A glutamate set between helical histidines, in the pattern typical of zinc metallopeptidases, marks the site examined on the target, an IrrE N-terminal-like domain-containing protein from Bacillales. The starting design was an 88-residue minibinder. Every structure and binding effect described here was computed, and none was measured.

Target sequence: MERKKSPEEIYAEDIAEAFALSYLQEKFGHDFFIGSQIENIIAENENVNIIYQYVEDVKYFGAAVSHESGEKFIAINSYHPLRIRYFTVAHELWHLTRGIMIQDKNFNHERAADRFAAAVMLPRTLTKDLWERYKKESGIEKTVISIADLAQVPYQSVIRRAKEIGIKFPSSLLKKTEEEWQVERIKLGFPSSNLDKAVKDTRFFAYEDVVVKGVEHYGLDTLTAASKLAKFAPQKAEQYQKILYVGDAEDES

Starting binder sequence: MRIQYFVVYAYVDMSVDDDGESPEEKLRKLLKRIEKILKKLLVLILEYVMMAQAADDGDVAAYQEAARPGVFSESDFDAEIHFDDVNQ

Here is the predicted structure of the unmutated complex.
Amino acid sequence: MERKKSPEEIYAEDIAEAFALSYLQEKFGHDFFIGSQIENIIAENENVNIIYQYVEDVKYFGAAVSHESGEKFIAINSYHPLRIRYFTVAHELWHLTRGIMIQDKNFNHERAADRFAAAVMLPRTLTKDLWERYKKESGIEKTVISIADLAQVPYQSVIRRAKEIGIKFPSSLLKKTEEEWQVERIKLGFPSSNLDKAVKDTRFFAYEDVVVKGVEHYGLDTLTAASKLAKFAPQKAEQYQKILYVGDAEDES
Amino acid sequence: MRIQYFVVYAYVDMSVDDDGESPEEKLRKLLKRIEKILKKLLVLILEYVMMAQAADDGDVAAYQEAARPGVFSESDFDAEIHFDDVNQ
């Protein structure tokens, strides 16, 4: 099933494709798949703070936040399979890096963020070359699975990317769900993949670091620190509670 | 202390289901379900920013004030919430 894209959607997607190409050429090259490294890249190269939440809601993927101080944050819902989680990171990266450069208030940022993520995670030339080679060797379904595994992205992302870059395929592929692909891969002889599983994370490393600095340098008491870290760093919170037990034997005026 | 930009990535089914529920009703329900989570996220971010700024300044008193429980609340937010949907 398809909907005609408006001229404004097409424009936003064309801009996003161009920005993604420029981003890859400047930072990484476009002859390999970034995959799971997208999370490390944003932390190290884009000065973005990642926050992992575990929210049992299949419809919530994440959020991008920018503070007037210049601090930037991506919140990721770790309830979703890793494939979806990594794609979500790439989607949010648009909003914090390239999207903020757009002055046009009518610009379709939703379409741009999706296209940017697809182009960054599934570079045009690499994806097209692998699709054509694998299809000749093993057929369409195995091609989709193989590329989704190599790029560490959702199966649906591979199919949508194929359409974006002009590859022709049976339209029935657009209807197959992630869950249907998970069943089909087993039927086709692929092992189950850890990428189809969620990894429960509740972490905010930058927050953890600034609380630890507070205890070490700014007079933050260990009880307050333990309370702040209970959700995001429970082992450190427990350690601060143990320090409190030792401190009970000493003077606390 | 202001959030400059806040965008939420969420899925909203644009079809009308068997109950006759419109996409707008589905979006409203989604917003209600996750609103508290999003506001808690923003409180956490503001706490972080204020503590981090005080630490960069070497300002012990400012750090301790930023770190006090309850300094930031969910009602402090004026930020415009923008939604991206996942295309079907």

The binder's first strand paired with the target's backbone between Lys59 and Glu68. Its first helix lay across a hydrophobic target surface including Ile51, Phe73 and Tyr207, and its second helix reached target Tyr218.

The first design combined M1T and G58L, both in binder loops. The Met1 backbone had hydrogen-bonded to target Glu68, and Gly58 had grazed target Tyr218. With this pair, the binder ended up with about the same predicted binding as before. Thr1 hydrogen-bonded to target His67, while Leu58 stayed at the fringe of the interface, apparently burying little of its added bulk. The starting design was retained.

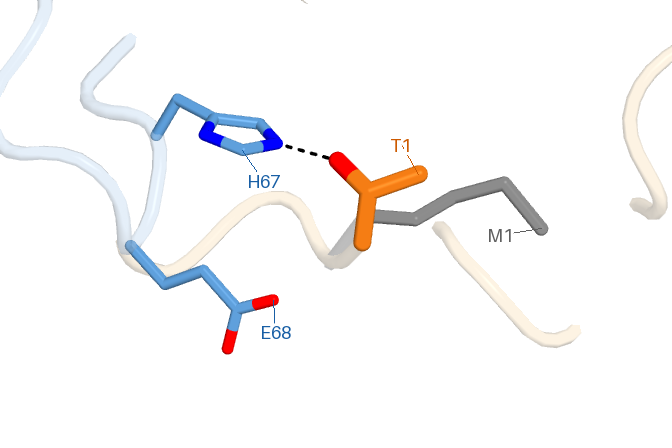
M1T is shown with target His67 and Glu68, with the old side chain gray, the new one orange and target residues blue. Here and below, any dashes link polar atoms that lie close in one sampled model; the discussion ignores those that don't recur across predictions.

Next, Q64T and F83R were examined. Gln64, in the binder's second helix, had hydrogen-bonded to the backbone of target Tyr218, whereas Phe83, in its second strand, had no lasting target contact. Predicted binding was essentially unaffected, and neither substitution was kept. The shorter Thr64 lost the hydrogen bond and Arg83 found no partner, suggesting that this bond contributed little.

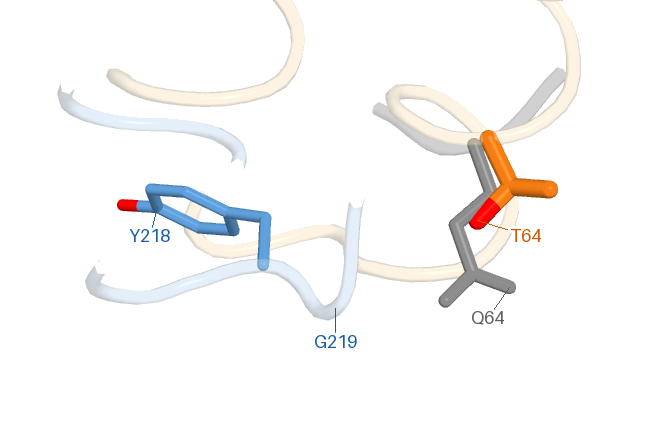
Q64T is shown beside target Tyr218 and Gly219.

I37Q and E47D altered the binder's first helix, where Ile37 had rested on target Val55 and Glu47 had bonded to target Tyr207 and Lys228. The predicted affinity, set against the starting design, came out even, and the pair was dropped. Gln37 still met Val55, and Asp47 kept both the hydrogen bond and the salt bridge, so a shorter carboxylate seemed sufficient.

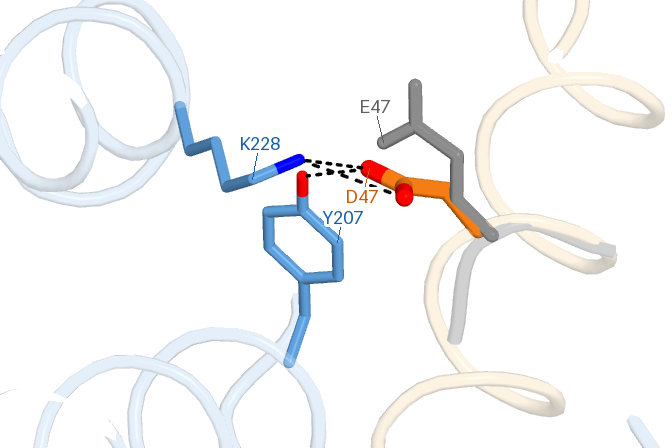
E47D is shown with target Tyr207 and Lys228.

V7T and A55F followed. Val7, in the binder's first strand, had paired with target Ala64 and touched His95; Ala55, in its first helix, had met target Tyr218 through packing and a backbone hydrogen bond. In the modelled complex, the pair was an affinity-enhancing change, and this became the best design so far. Thr7 kept the valine's contacts, while Phe55 kept those of the alanine and also reached target Lys213 and His217. Elsewhere, binder Gln4 and Tyr9 gained hydrogen bonds to target Ser66 and Asp114, respectively. The aromatic ring plausibly helped by covering surface that a methyl group could not, although the substitutions were not tested singly.

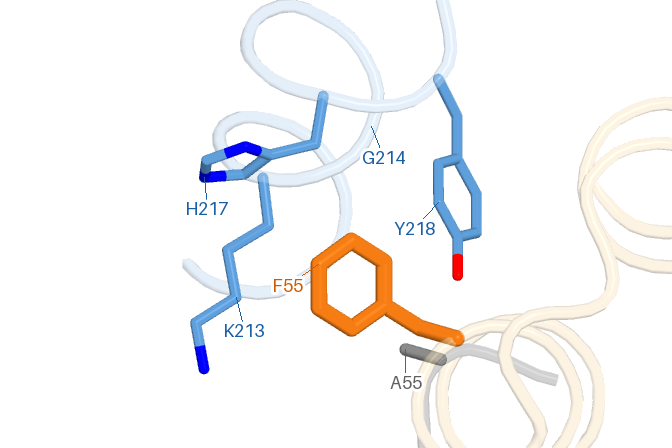
A55F is shown among target Lys213, Gly214, His217 and Tyr218.

F6R and G58M were made on that background. Binder Phe6 had leaned on target Val65, and Gly58 had lain at the edge of target Tyr218. When both were applied, binding was expected to persist unchanged, and neither was adopted. Arg6 exchanged the packing for backbone pairing with target Ser66, the binder's amino terminus lost several contacts, and Met58 remained peripheral. A strand held largely through its backbone may tolerate quite different side chains.

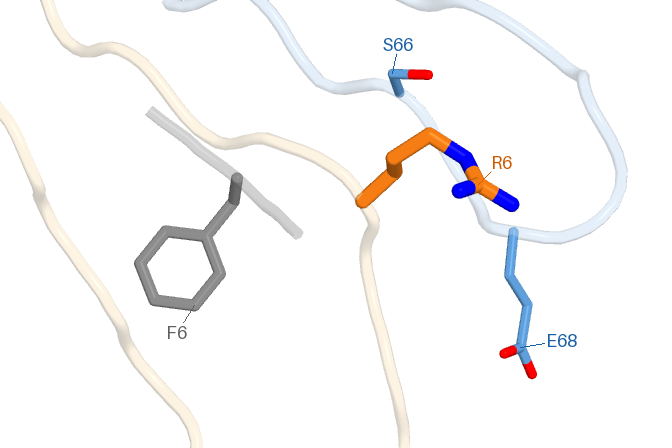
F6R is shown with target Ser66 and Glu68, with the old binder superimposed on the new pose.

Y5E and Y11R replaced two tyrosines in the binder's first strand. Tyr5 had paired with target Ser66, and Tyr11 had paired with target Lys59 while lying against it and Phe61. Computationally, this binder bound far more favorably than the best design so far and replaced it. The strand had slid along the target by two residues: binder Glu5 now paired with target Glu68, Thr7 with Ser66, Tyr9 with Ala64, and Arg11 with Phe61 and Gly62. The arginine lay against target Phe61, Phe87, Thr88 and His91, hydrogen-bonded to Thr88 and formed a salt bridge with Asp114. A long side chain with a positive tip probably suited this aromatic pocket and its acidic residue, although this design alone could not apportion the gain.

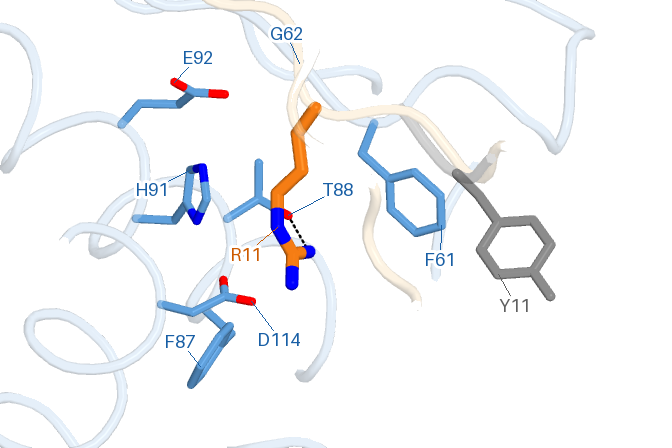
Y11R is shown with target Phe61, Gly62, Phe87, Thr88, His91, Glu92 and Asp114, with the old binder superimposed on the new pose.

F6Q and T7H were introduced into the shifted strand, where binder Phe6 had touched target Val65 and His67 and binder Thr7 had paired with target Ser66. The binder ended up binding about as well as before in the prediction, and the pair was set aside. Gln6 retained only the His67 contact, but His7 preserved the backbone pairing, which presumably depended little on the side chain.

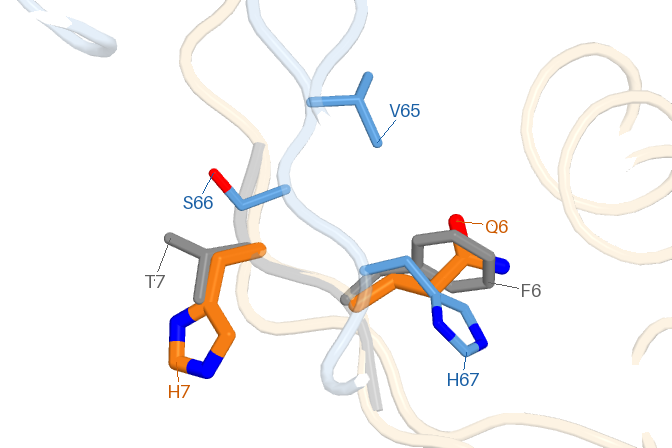
F6Q and T7H are shown along target Val65, Ser66 and His67.

E5Y and T7V, both reversions to the starting sequence, were then examined. Binder Glu5 and Thr7 had paired with target Glu68 and Ser66, respectively. Computed binding was largely unaffected, so the reversions were not retained. Tyr5 and Val7 made the same pairings in the shifted register. Because Glu5 and Thr7 were dispensable here, the earlier large gain most likely came from Y11R.

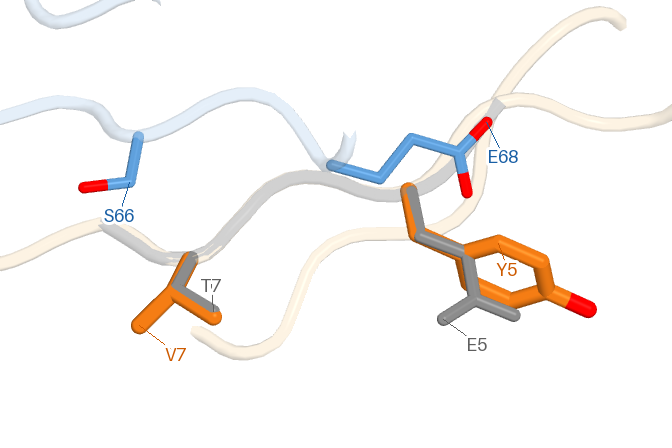
E5Y and T7V are shown with target Ser66 and Glu68.

S15N and L42V changed a binder loop and the first helix. Ser15 had hydrogen-bonded to target Lys59 through both backbone and side chain, and Leu42 had touched target Val65. The modelled affinity came out level with the best design so far, which stayed in place. Asn15 kept only the backbone bond and Val42 lost steady contact, while binder Asp13 settled against target Phe61. The lost interactions were perhaps minor or offset.

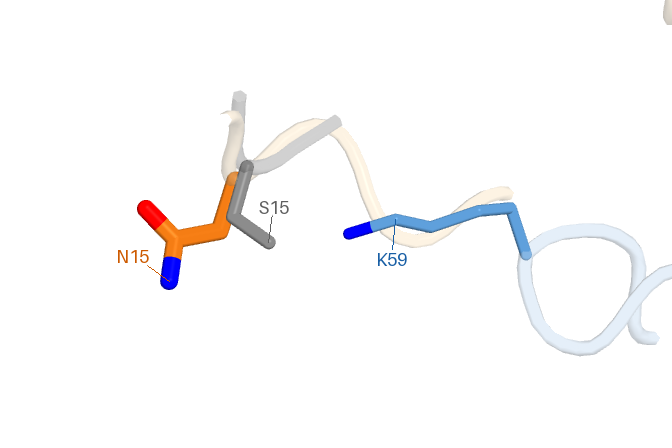
S15N is shown beside target Lys59.

R33A and L41M both fell in the binder's first helix. Arg33 had formed a salt bridge with target Asp57, and Leu41 had sat against target Ile51 and Ala75. For the complex, this was a predicted affinity-neutral change and was not carried forward. Ala33 lost the bridge, and Met41 touched target Gln53 and Ala75. The flexible methionine seemed an adequate replacement for leucine, and the bridge appeared inessential.

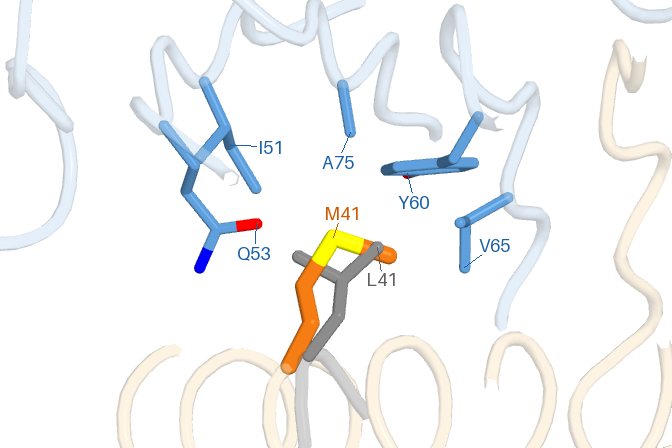
L41M is shown among target Ile51, Gln53, Tyr60, Val65 and Ala75.

F6Y and L42M altered two binder residues that had contacted target Val65, with Phe6 also reaching target His67. When they were applied, binding was predicted to hold steady, and neither was kept. Tyr6 reproduced the phenylalanine's contacts. Met42, like valine before it, made no lasting contact, again suggesting that position 42 carried little of the interface.

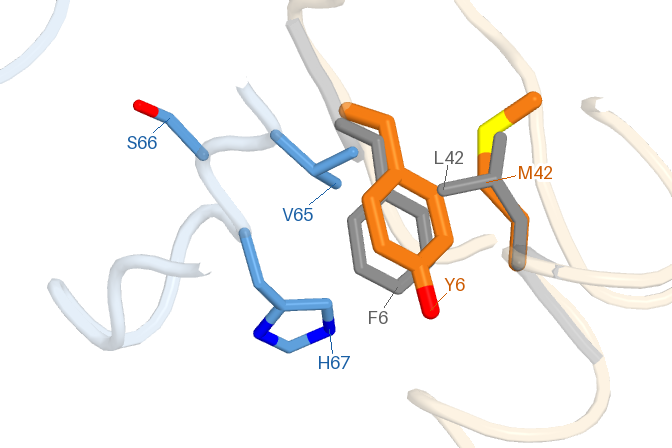
F6Y and L42M are shown with target Val65, Ser66 and His67.

A52L and V86A came next. Ala52, in the binder's first helix, had only brushed target Val210, and Val86, in its terminal loop, had rested on target Phe61. Computationally, this binder bound comparably to the best design so far and did not displace it. Leu52 reached target Glu71, a charged neighbor likely to offer little hydrophobic benefit, and the smaller Ala86 still touched Phe61.

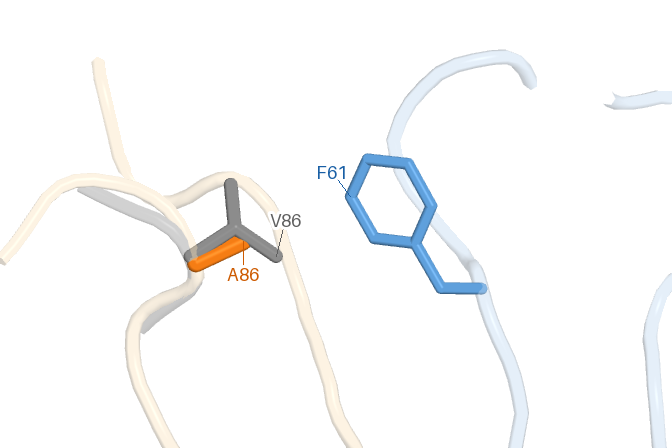
V86A is shown beside target Phe61.

I37L and V60D changed the binder's first and second helices. Ile37 had contacted target Val55, Asp57 and Tyr60, and binder Val60 had lain against target Tyr218. With these substitutions, predicted binding ended up much as before, and they were dropped. Leu37 kept only target Tyr60, while Asp60 still met Tyr218, possibly with its charge facing solvent. The contacts did not explain why the reduced packing cost so little.

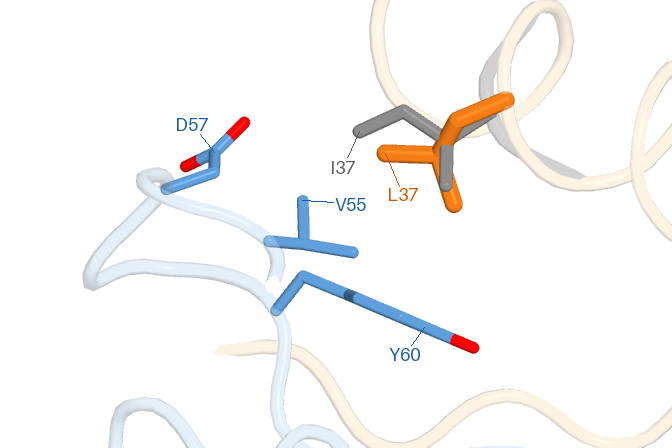
I37L is shown with target Val55, Asp57 and Tyr60.

R33P and V49E were examined in the binder's first helix, where Arg33 had bridged to target Asp57 and Val49 had touched target His67 and Phe73. Modelled binding was about the same, and the pair was not adopted. Pro33 lost the salt bridge, and Glu49 kept the valine's contacts but approached the like charge of target Glu71. Proline in a helix and neighboring acids are usually unfavorable; new contacts, including a hydrogen bond from binder Arg11 to target His91, may have compensated.

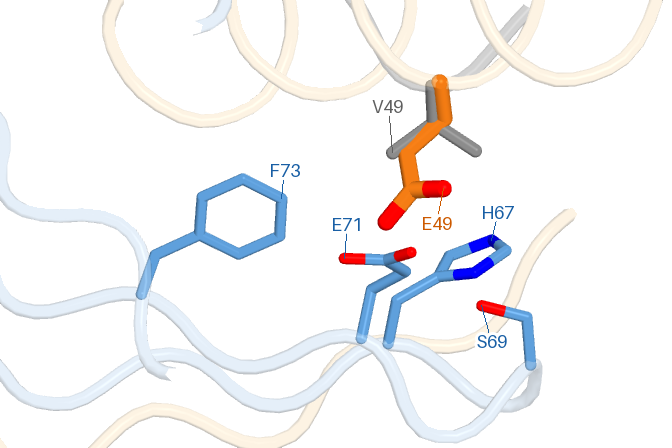
V49E is shown among target His67, Ser69, Glu71 and Phe73.

The best design overall carried Y5E, V7T, Y11R and A55F. It was predicted to bind far better than the starting design, and its interface was modelled with confidence.

Final binder sequence: MRIQEFTVYARVDMSVDDDGESPEEKLRKLLKRIEKILKKLLVLILEYVMMAQAFDDGDVAAYQEAARPGVFSESDFDAEIHFDDVNQ

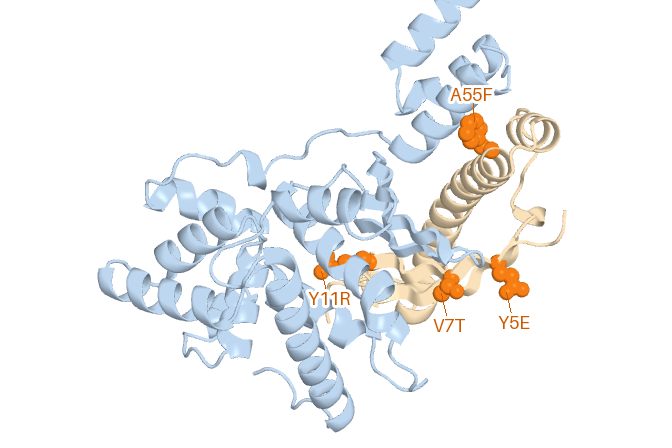
The whole final complex is shown with the target pale blue, the binder pale orange and side chains that differ from the start as orange spheres.

Taken together, the predictions favored a binder strand paired along target Lys59 to Glu68, with arginine at binder position 11 reaching past target Phe61, Phe87 and His91 to Asp114. They also appeared to favor an aromatic residue at binder position 55, against target Lys213, His217 and Tyr218. Between these sites, the binder's hydrophobic Leu44, Ile45, Tyr48 and Met51 covered the target surface around Phe73 and Tyr207, although none was varied, and either acidic residue at binder position 47 engaged target Lys228. Binder positions 5 to 7 accepted varied side chains while the strand stayed paired, and substitutions at 33, 37, 42 and 58 brought no predicted gain. No design was clearly worse, so what to avoid remains an inference: disrupting the strand pairing, removing the positive charge at position 11, or shrinking the ring at position 55.